Biochemist: The target is a DUF6538 domain-containing protein from Comamonadaceae, possibly just one domain of it, and the binder is an antibody Fv.

Target sequence: MNQATVTRFPGVHRRADSGIYQFGLRAPQDLLAHFPSGWAIRASLKTSDLKEANAKAKALHAEWSGMCNSS

Starting design: VH: QVQLKESGPGLVAPSQSLSITCTVSGFSLTRYDVNWIRQPPGKGLEWLGMIDSDGDTSYNSALKSRLSITKDNSKSQVFLKMNSLQTDDTARYYCARLPGWYTYYREDGYWGQGTLVTVSA VL: DIQMTQTTSSLSASLGDRVTISCRASHDVLEYLNWYQQKPDGTLKLLIYYADALYSGVPSRFSGSGSGTDYSLTISNLEQEDVATYFCQQDFDYPLTFGGGTKLEIK

Predicted starting complex, target first:
Amino acid sequence: MNQATVTRFPGVHRRADSGIYQFGLRAPQDLLAHFPSGWAIRASLKTSDLKEANAKAKALHAEWSGMCNSS
Amino acid sequence: QVQLKESGPGLVAPSQSLSITCTVSGFSLTRYDVNWIRQPPGKGLEWLGMIDSDGDTSYNSALKSRLSITKDNSKSQVFLKMNSLQTDDTARYYCARLPGWYTYYREDGYWGQGTLVTVSA
Amino acid sequence: DIQMTQTTSSLSASLGDRVTISCRASHDVLEYLNWYQQKPDGTLKLLIYYADALYSGVPSRFSGSGSGTDYSLTISNLEQEDVATYFCQQDFDYPLTFGGGTKLEIK
Repeated sequence: MNQATVTRFPGVHRRADSGIYQFGLRAPQDLLAHFPSGWAIRASLKTSDLKEANAKAKALHAEWSGMCNSS
Repeated sequence: QVQLKESGPGLVAPSQSLSITCTVSGFSLTRYDVNWIRQPPGKGLEWLGMIDSDGDTSYNSALKSRLSITKDNSKSQVFLKMNSLQTDDTARYYCARLPGWYTYYREDGYWGQGTLVTVSA
Repeated sequence: DIQMTQTTSSLSASLGDRVTISCRASHDVLEYLNWYQQKPDGTLKLLIYYADALYSGVPSRFSGSGSGTDYSLTISNLEQEDVATYFCQQDFDYPLTFGGGTKLEIK
């Protein structure tokens, strides 16, 4: 079982229909005034491999965190 | 202005195929997903499927064997094809930009006006 | 598939009232829950996304709340223009699914 050896990065979930992973992260409440339409990361990771999904999610999370700090 | 507009046949005989075109303006199909939704008269909304910015598709599982969604990015058009129509496929068919699985902030929630398709002998 | 249930199919209220429309998901949708307004002419508009985020241009008398499987749309200070059918919709997982709708009328 894939899940027995690798844990999902927070915000990663698997689509039931295709097995493709998605990543979602809501903007912190204190930043919503700077992003008036509910700023979030919501991305298809375009992979059914959990290790690859986690790597892509970590990269997006790092990029998003950098955007929040520079704003 | 973001706009979506459906164009379809109006009336279709049972067992025939439905083809509907969604023509979009004010945005690029290479950056946004487009969804298809239908509403039978007096009933609720049923999601049919979508095509994403990369051209990958997802379909309603009950209808998947009868559906095909394609697009032409250069013409700003998305195409819905549904085979083997029956009378209970009578509905208003919409294309829409719904909140979706994009990377960052996106302003969404744009619907076409819908086009009525009647399946009748 | 995630089933979305709006147990109230129609609701009658007076101008100025506060009304609450409920929506229940068969599975946790992690607040990936939207609310749409369908006017009598069939036009659809997004009101609320991500459970509680007010869409641009929507009056602040509209609000969303909830988590897990239970969500609500609240309309304060009801106006005549609020006569419509309201749908919840989850976008946590495919297929995307809608609630059956709640028709709001002014008495």

What is the site like?

Structural biologist: It spans strands and loops and is rich in basic residues, including R15, R26, R42 and K46. Heavy CDR-H3 runs along target R42 to S44, CDR-H2 aspartates meet K46, and the light loops reach H13, R15 and R26. Numbering is sequential along each chain, not a standard antibody scheme. All structures and outcomes here are computed rather than measured, so real binding may differ.

Biochemist: Each round mutates the working design, the best so far, and is compared with it. What does heavy S58T do?

Structural biologist: Predicted binding is reduced. Heavy S58 in CDR-H2 hydrogen-bonds to target D17, and the variant has no reliable pose. Threonine keeps the hydroxyl, but its extra methyl may hinder aiming it.

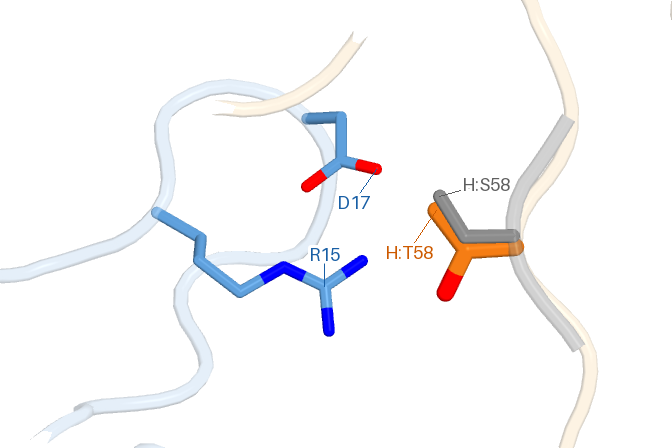
Heavy S58T near target R15 and D17, overlaid on the earlier pose, with the old side chain gray, the new one orange and target residues blue. Here and below, any dashes link polar atoms that lie close in one sampled model; only those that persist from model to model count as bonds in the text.

Biochemist: And light F92E, in CDR-L3?

Structural biologist: It scores far below the working design. Light F92 lies against target H13 and hydrogen-bonds to it through the backbone. The variant cannot be placed with confidence, which suggests that this spot needs a ring to pack with, even on a basic surface.

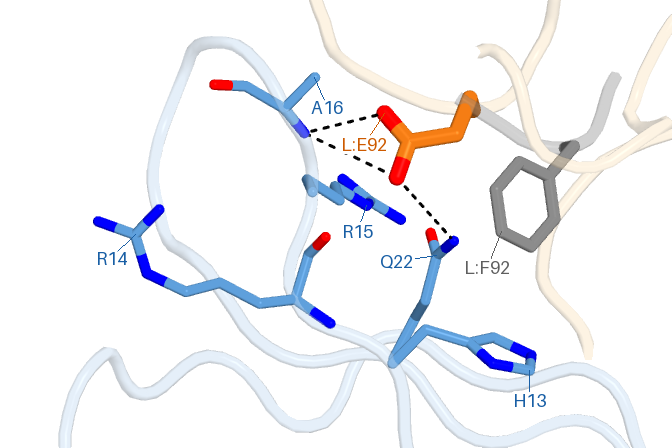
Light F92E with target H13, R15 and Q22.

Biochemist: What about heavy Y104T together with light D93S?

Structural biologist: Predicted binding is greatly reduced, and the pose becomes uncertain. Heavy Y104 in CDR-H3 rests on target I41, W64 and M67 and hydrogen-bonds to E63. Light D93 in CDR-L3 touches R15 and bonds to the A16 backbone, though it sits near the like charge of D17. Either loss could be responsible.

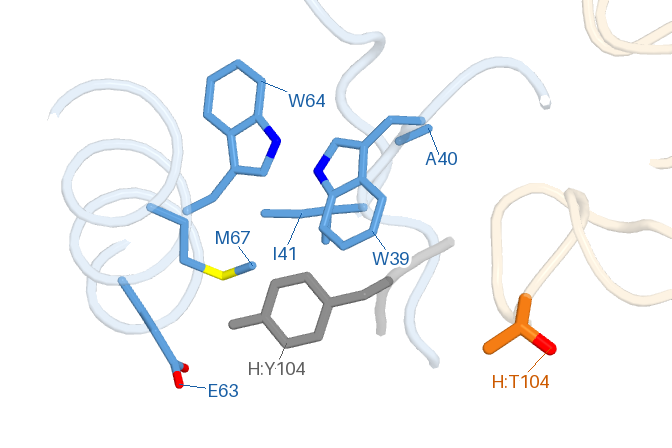
Heavy Y104T, overlaid on the earlier pose, with target I41, E63, W64 and M67.

Biochemist: How does light Y50R fare?

Structural biologist: Far below the working design, with no dependable pose. Light Y50 in CDR-L2 packs against target R26 and A40, and its backbone hydrogen-bonds to R26. Arginine would put a long, positive side chain beside another, so repulsion and crowding are both plausible.

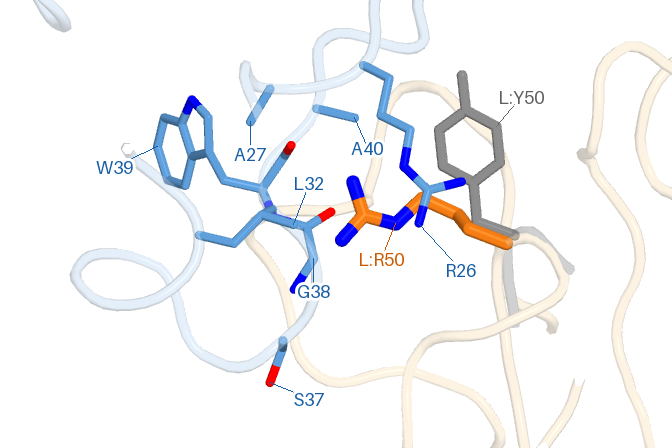
Light Y50R, overlaid on the earlier pose, near target R26, W39 and A40.

Biochemist: Now heavy Y104L with light Y94W?

Structural biologist: The pair reduces predicted binding and leaves the pose unsettled. Leucine cannot make the hydrogen bond from heavy Y104 to target E63, while tryptophan puts a larger ring where light Y94, in CDR-L3, lies on R15. Their effects cannot be separated.

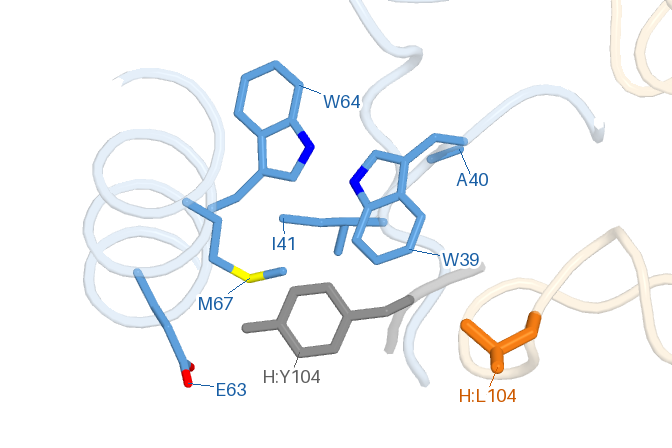
Heavy Y104L, overlaid on the earlier pose, beside target I41, E63, W64 and M67.

Biochemist: What happens with light Y50A?

Structural biologist: Predicted binding is improved, and this becomes the working design. Alanine keeps the backbone hydrogen bond to target R26 and sits against G38 and W39 instead of R26 and A40. Light Y32 gains contact with W39 and a hydrogen bond to the G24 backbone. I infer that the small side chain lets the light chain settle closer. That apparently outweighs losing the salt bridges from heavy D52 and D56 to K46, and the backbone bond from heavy Y102 to A43.

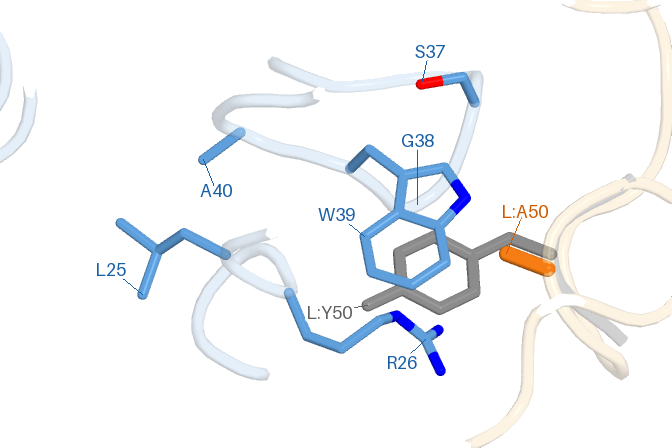
Light Y50A with target R26, G38, W39 and A40.

Biochemist: And light Y32V, in CDR-L1?

Structural biologist: That scores far below the working design. Light Y32 nestles among target H13, W39 and R42 while bonding to the G24 backbone. Valine has neither the ring nor the hydroxyl, and no clear pose emerges.

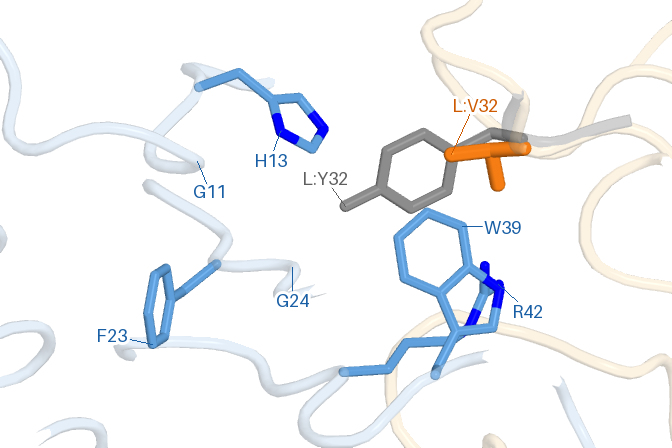
Light Y32V, overlaid on the earlier pose, among target H13, G24, W39 and R42.

Biochemist: What comes of heavy Y102G plus light A50Y?

Structural biologist: Predicted binding is sharply reduced, with no trustworthy pose. Heavy Y102 in CDR-H3 pairs backbone to backbone with target R42, and glycine may make that stretch too flexible. Light A50Y restores the less favored tyrosine where alanine meets G38 and W39. Both may contribute.

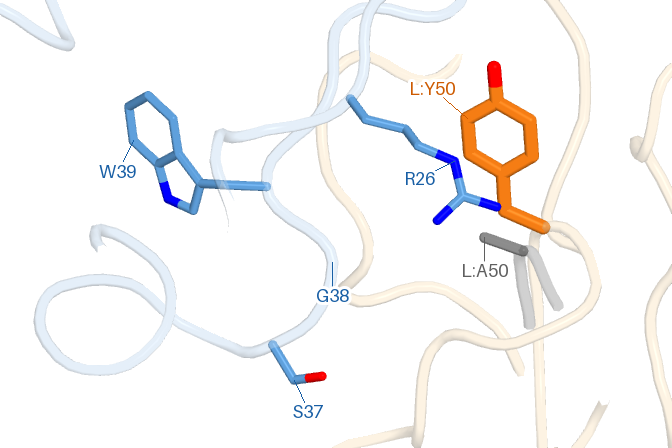
Light A50Y beside target R26, S37, G38 and W39.

Biochemist: How about heavy T103S, in CDR-H3?

Structural biologist: It scores below the working design. Heavy T103 only grazes target I41, R42, A43 and L60, and serine just brushes R42 and A43. Such faint contacts explain little, though threonine's branching may help shape the loop.

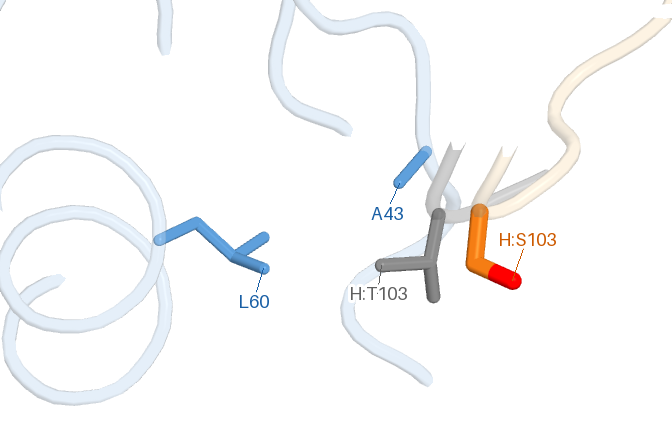
Heavy T103S near target A43 and L60.

Biochemist: Light Y49N is in the framework. What does it do?

Structural biologist: It scores above the working design and is carried forward. Tyrosine and asparagine both rest against target S37, so the contacts do not explain the gain. A smaller polar residue may simply fit better beside this loop.

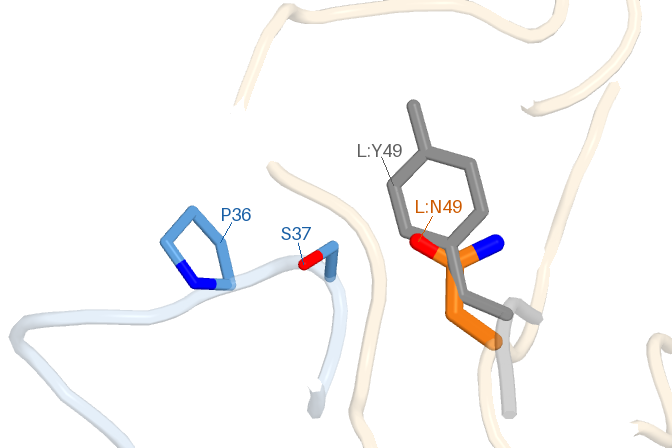
Light Y49N next to target P36 and S37.

Biochemist: And light Y94F?

Structural biologist: Predicted binding is reduced. Phenylalanine still lies on target R15 and D17, as light Y94 does, but heavy T103 loses the backbone bond to R42 and the packing on A43 that it has in the working design. New contacts from light A50 to R26 and light D93 to A16 do not compensate. The hydroxyl may suit these charged neighbors.

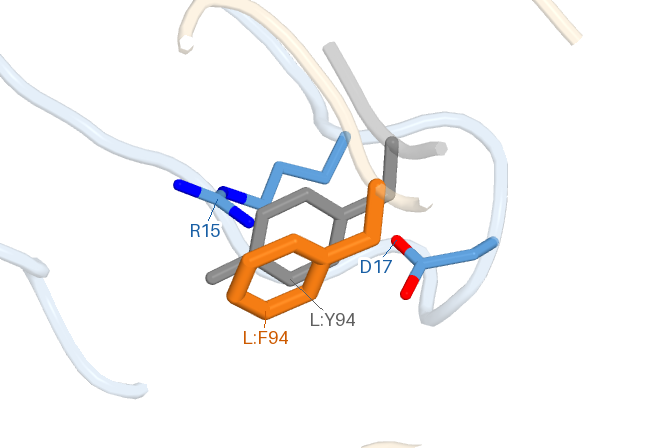
Light Y94F against target R15 and D17.

Biochemist: What about light Y94L?

Structural biologist: Here predicted binding is greatly reduced. Leucine keeps target R15 but lets go of D17. Light A50 again picks up R26, heavy T103 loses the same contacts, and heavy W101 comes off S44. Since leucine fares worse than phenylalanine, the ring seems to matter as well as the hydroxyl.

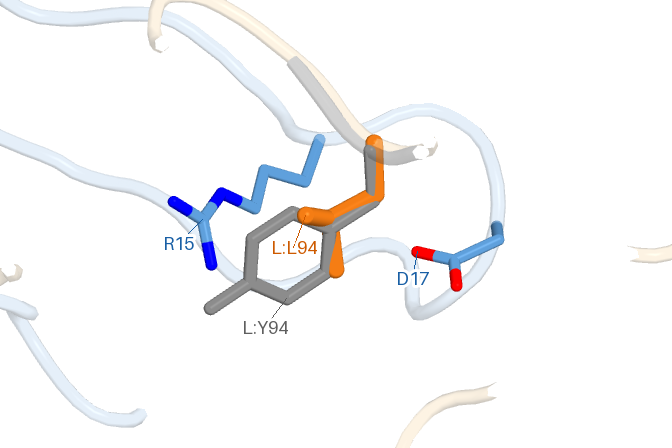
Light Y94L with target R15 and D17.

Biochemist: How does light Y32L compare?

Structural biologist: It falls far below the working design and has no convincing pose. Light Y32 here packs against target H13 and W39 and bonds to the G24 backbone. Leucine is longer than valine but fares similarly, so hydrophobic bulk alone appears insufficient.

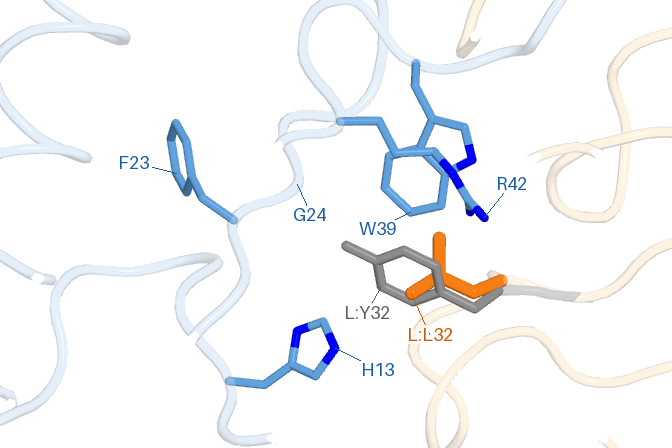
Light Y32L, overlaid on the earlier pose, among target H13, G24, W39 and R42.

Biochemist: And light A53N, in CDR-L2?

Structural biologist: Predicted binding is reduced. Alanine only skims target L32 and P36 to G38. Asparagine bonds to the P36 backbone and touches G38, and light N49 gains a bond to the S37 backbone. However, heavy T103 loses R42 and A43, and heavy Y104 loses M67. The local gain may come at the expense of how CDR-H3 sits.

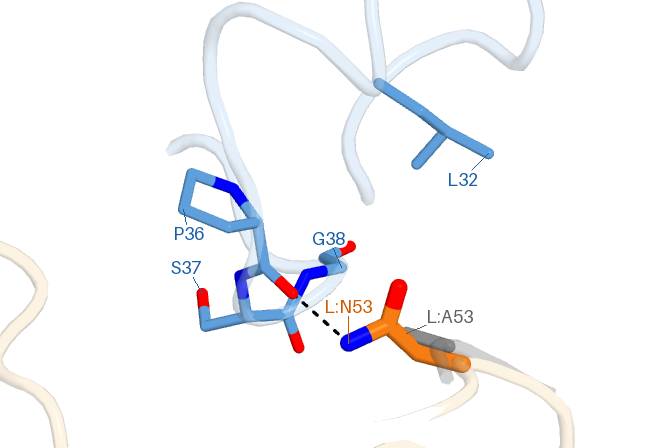
Light A53N near target L32, P36, S37 and G38.

Biochemist: What does heavy T103V give?

Structural biologist: A design scoring far below the working one. Heavy T103 bonds to the target R42 backbone and packs against A43, whereas valine makes only glancing contact with those and L60. Valine keeps threonine's shape and serine its hydroxyl, so both features seem useful, the hydroxyl perhaps more.

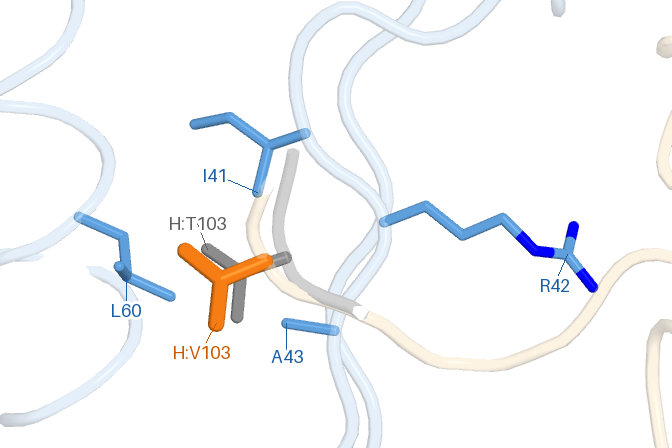
Heavy T103V with target I41, R42, A43 and L60.

Biochemist: And light D91Y, in CDR-L3?

Structural biologist: Predicted binding is severely reduced, and the pose is in doubt. Light D91 forms a salt bridge with target R42. Tyrosine removes the charge and adds bulk at the center of the interface, probably leaving that arginine poorly matched.

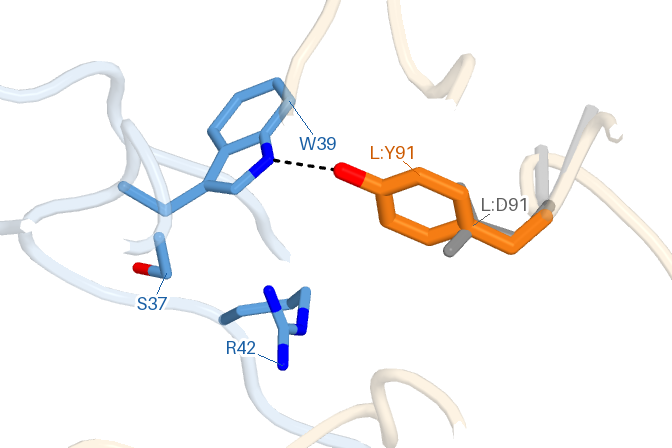
Light D91Y beside target S37, W39 and R42.

Biochemist: What about heavy D52G with heavy Y104L?

Structural biologist: Together they score below the working design. There, heavy D52 in CDR-H2 again pairs with target K46, and heavy Y104 bonds to E63 and touches M67. Neither replacement keeps a stable contact. Light D91 gains a backbone bond to R42, but heavy P99 and T103 lose theirs, and T103 leaves A43. I cannot assign the drop to either mutation alone.

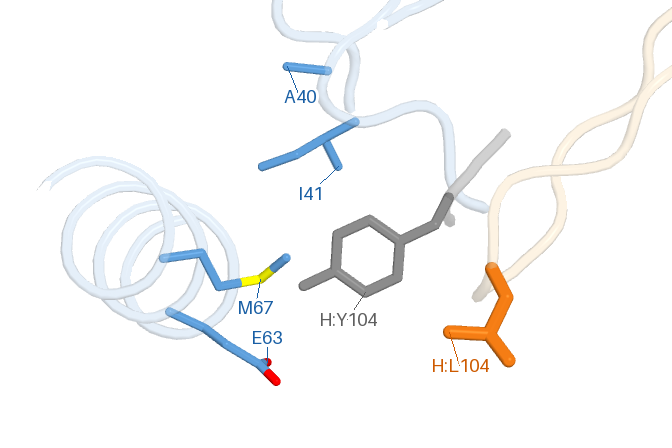
Heavy Y104L near target I41, E63 and M67.

Biochemist: And light L30K with light E31T, both in CDR-L1?

Structural biologist: Predicted binding is improved, and both are kept. Light 30 hardly reaches target W39 as either leucine or lysine. At light 31, a hydrogen bond to R26 replaces the salt bridge, while light D52 still supplies a charged partner. Heavy Y105 gains F35, though heavy T103 loses R42 and A43 and heavy Y104 loses M67. The contacts do not clearly explain the gain, and neither mutation can take sole credit.

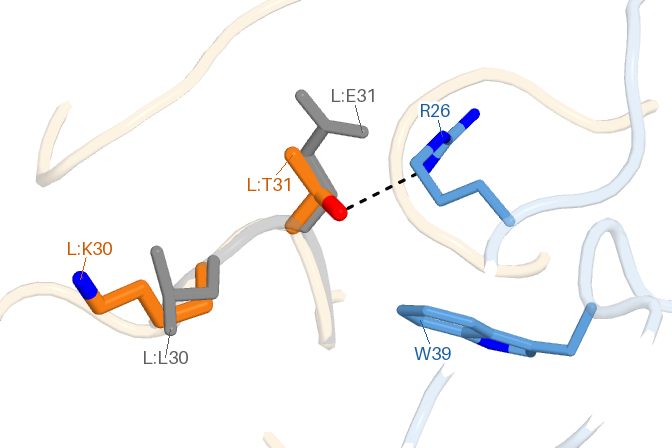
Light L30K and E31T with target R26 and W39.

Biochemist: Which design is best overall?

Structural biologist: That last one, carrying light L30K, E31T, Y49N and Y50A with the heavy chain unchanged. It scores far above the start, and its predicted interface is confident.

Final design: VH: QVQLKESGPGLVAPSQSLSITCTVSGFSLTRYDVNWIRQPPGKGLEWLGMIDSDGDTSYNSALKSRLSITKDNSKSQVFLKMNSLQTDDTARYYCARLPGWYTYYREDGYWGQGTLVTVSA VL: DIQMTQTTSSLSASLGDRVTISCRASHDVKTYLNWYQQKPDGTLKLLINAADALYSGVPSRFSGSGSGTDYSLTISNLEQEDVATYFCQQDFDYPLTFGGGTKLEIK

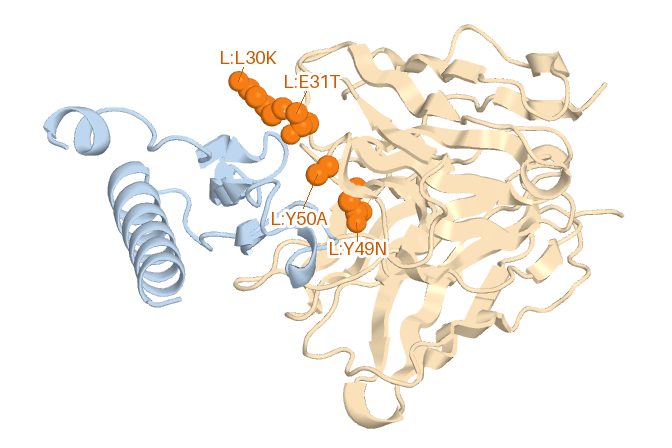
The final complex, with the target pale blue, the binder pale orange and side chains that differ from the start as orange spheres.

Biochemist: So what does this target want from a binder?

Structural biologist: The predictions favor surrounding target R42, with an acid at light 91 and backbone hydrogen bonds from heavy P99, G100 and Y102. They favor aromatics around target H13: light F92, light Y32, which also meets W39, and heavy W101, which is never varied here. Tyrosine suits light 94 against R15 and D17, serine suits heavy 58, and threonine suits heavy 103.

Beside the target loop from P36 to W39, smaller residues are preferred: asparagine at light 49 and alanine at light 50 and 53. Heavy D54 and light D52 keep salt bridges to K46 and R26, yet a neutral hydrogen-bond donor can serve at light 31, at least alongside light K30.

The predictions argue against bulk or positive charge at light 50, aliphatic replacements for light Y32 or Y94, an acid at light 92, and trading light D91 for a large neutral ring. They also caution against judging by one contact, since a design can add a hydrogen bond and score lower, or give up a salt bridge and score higher.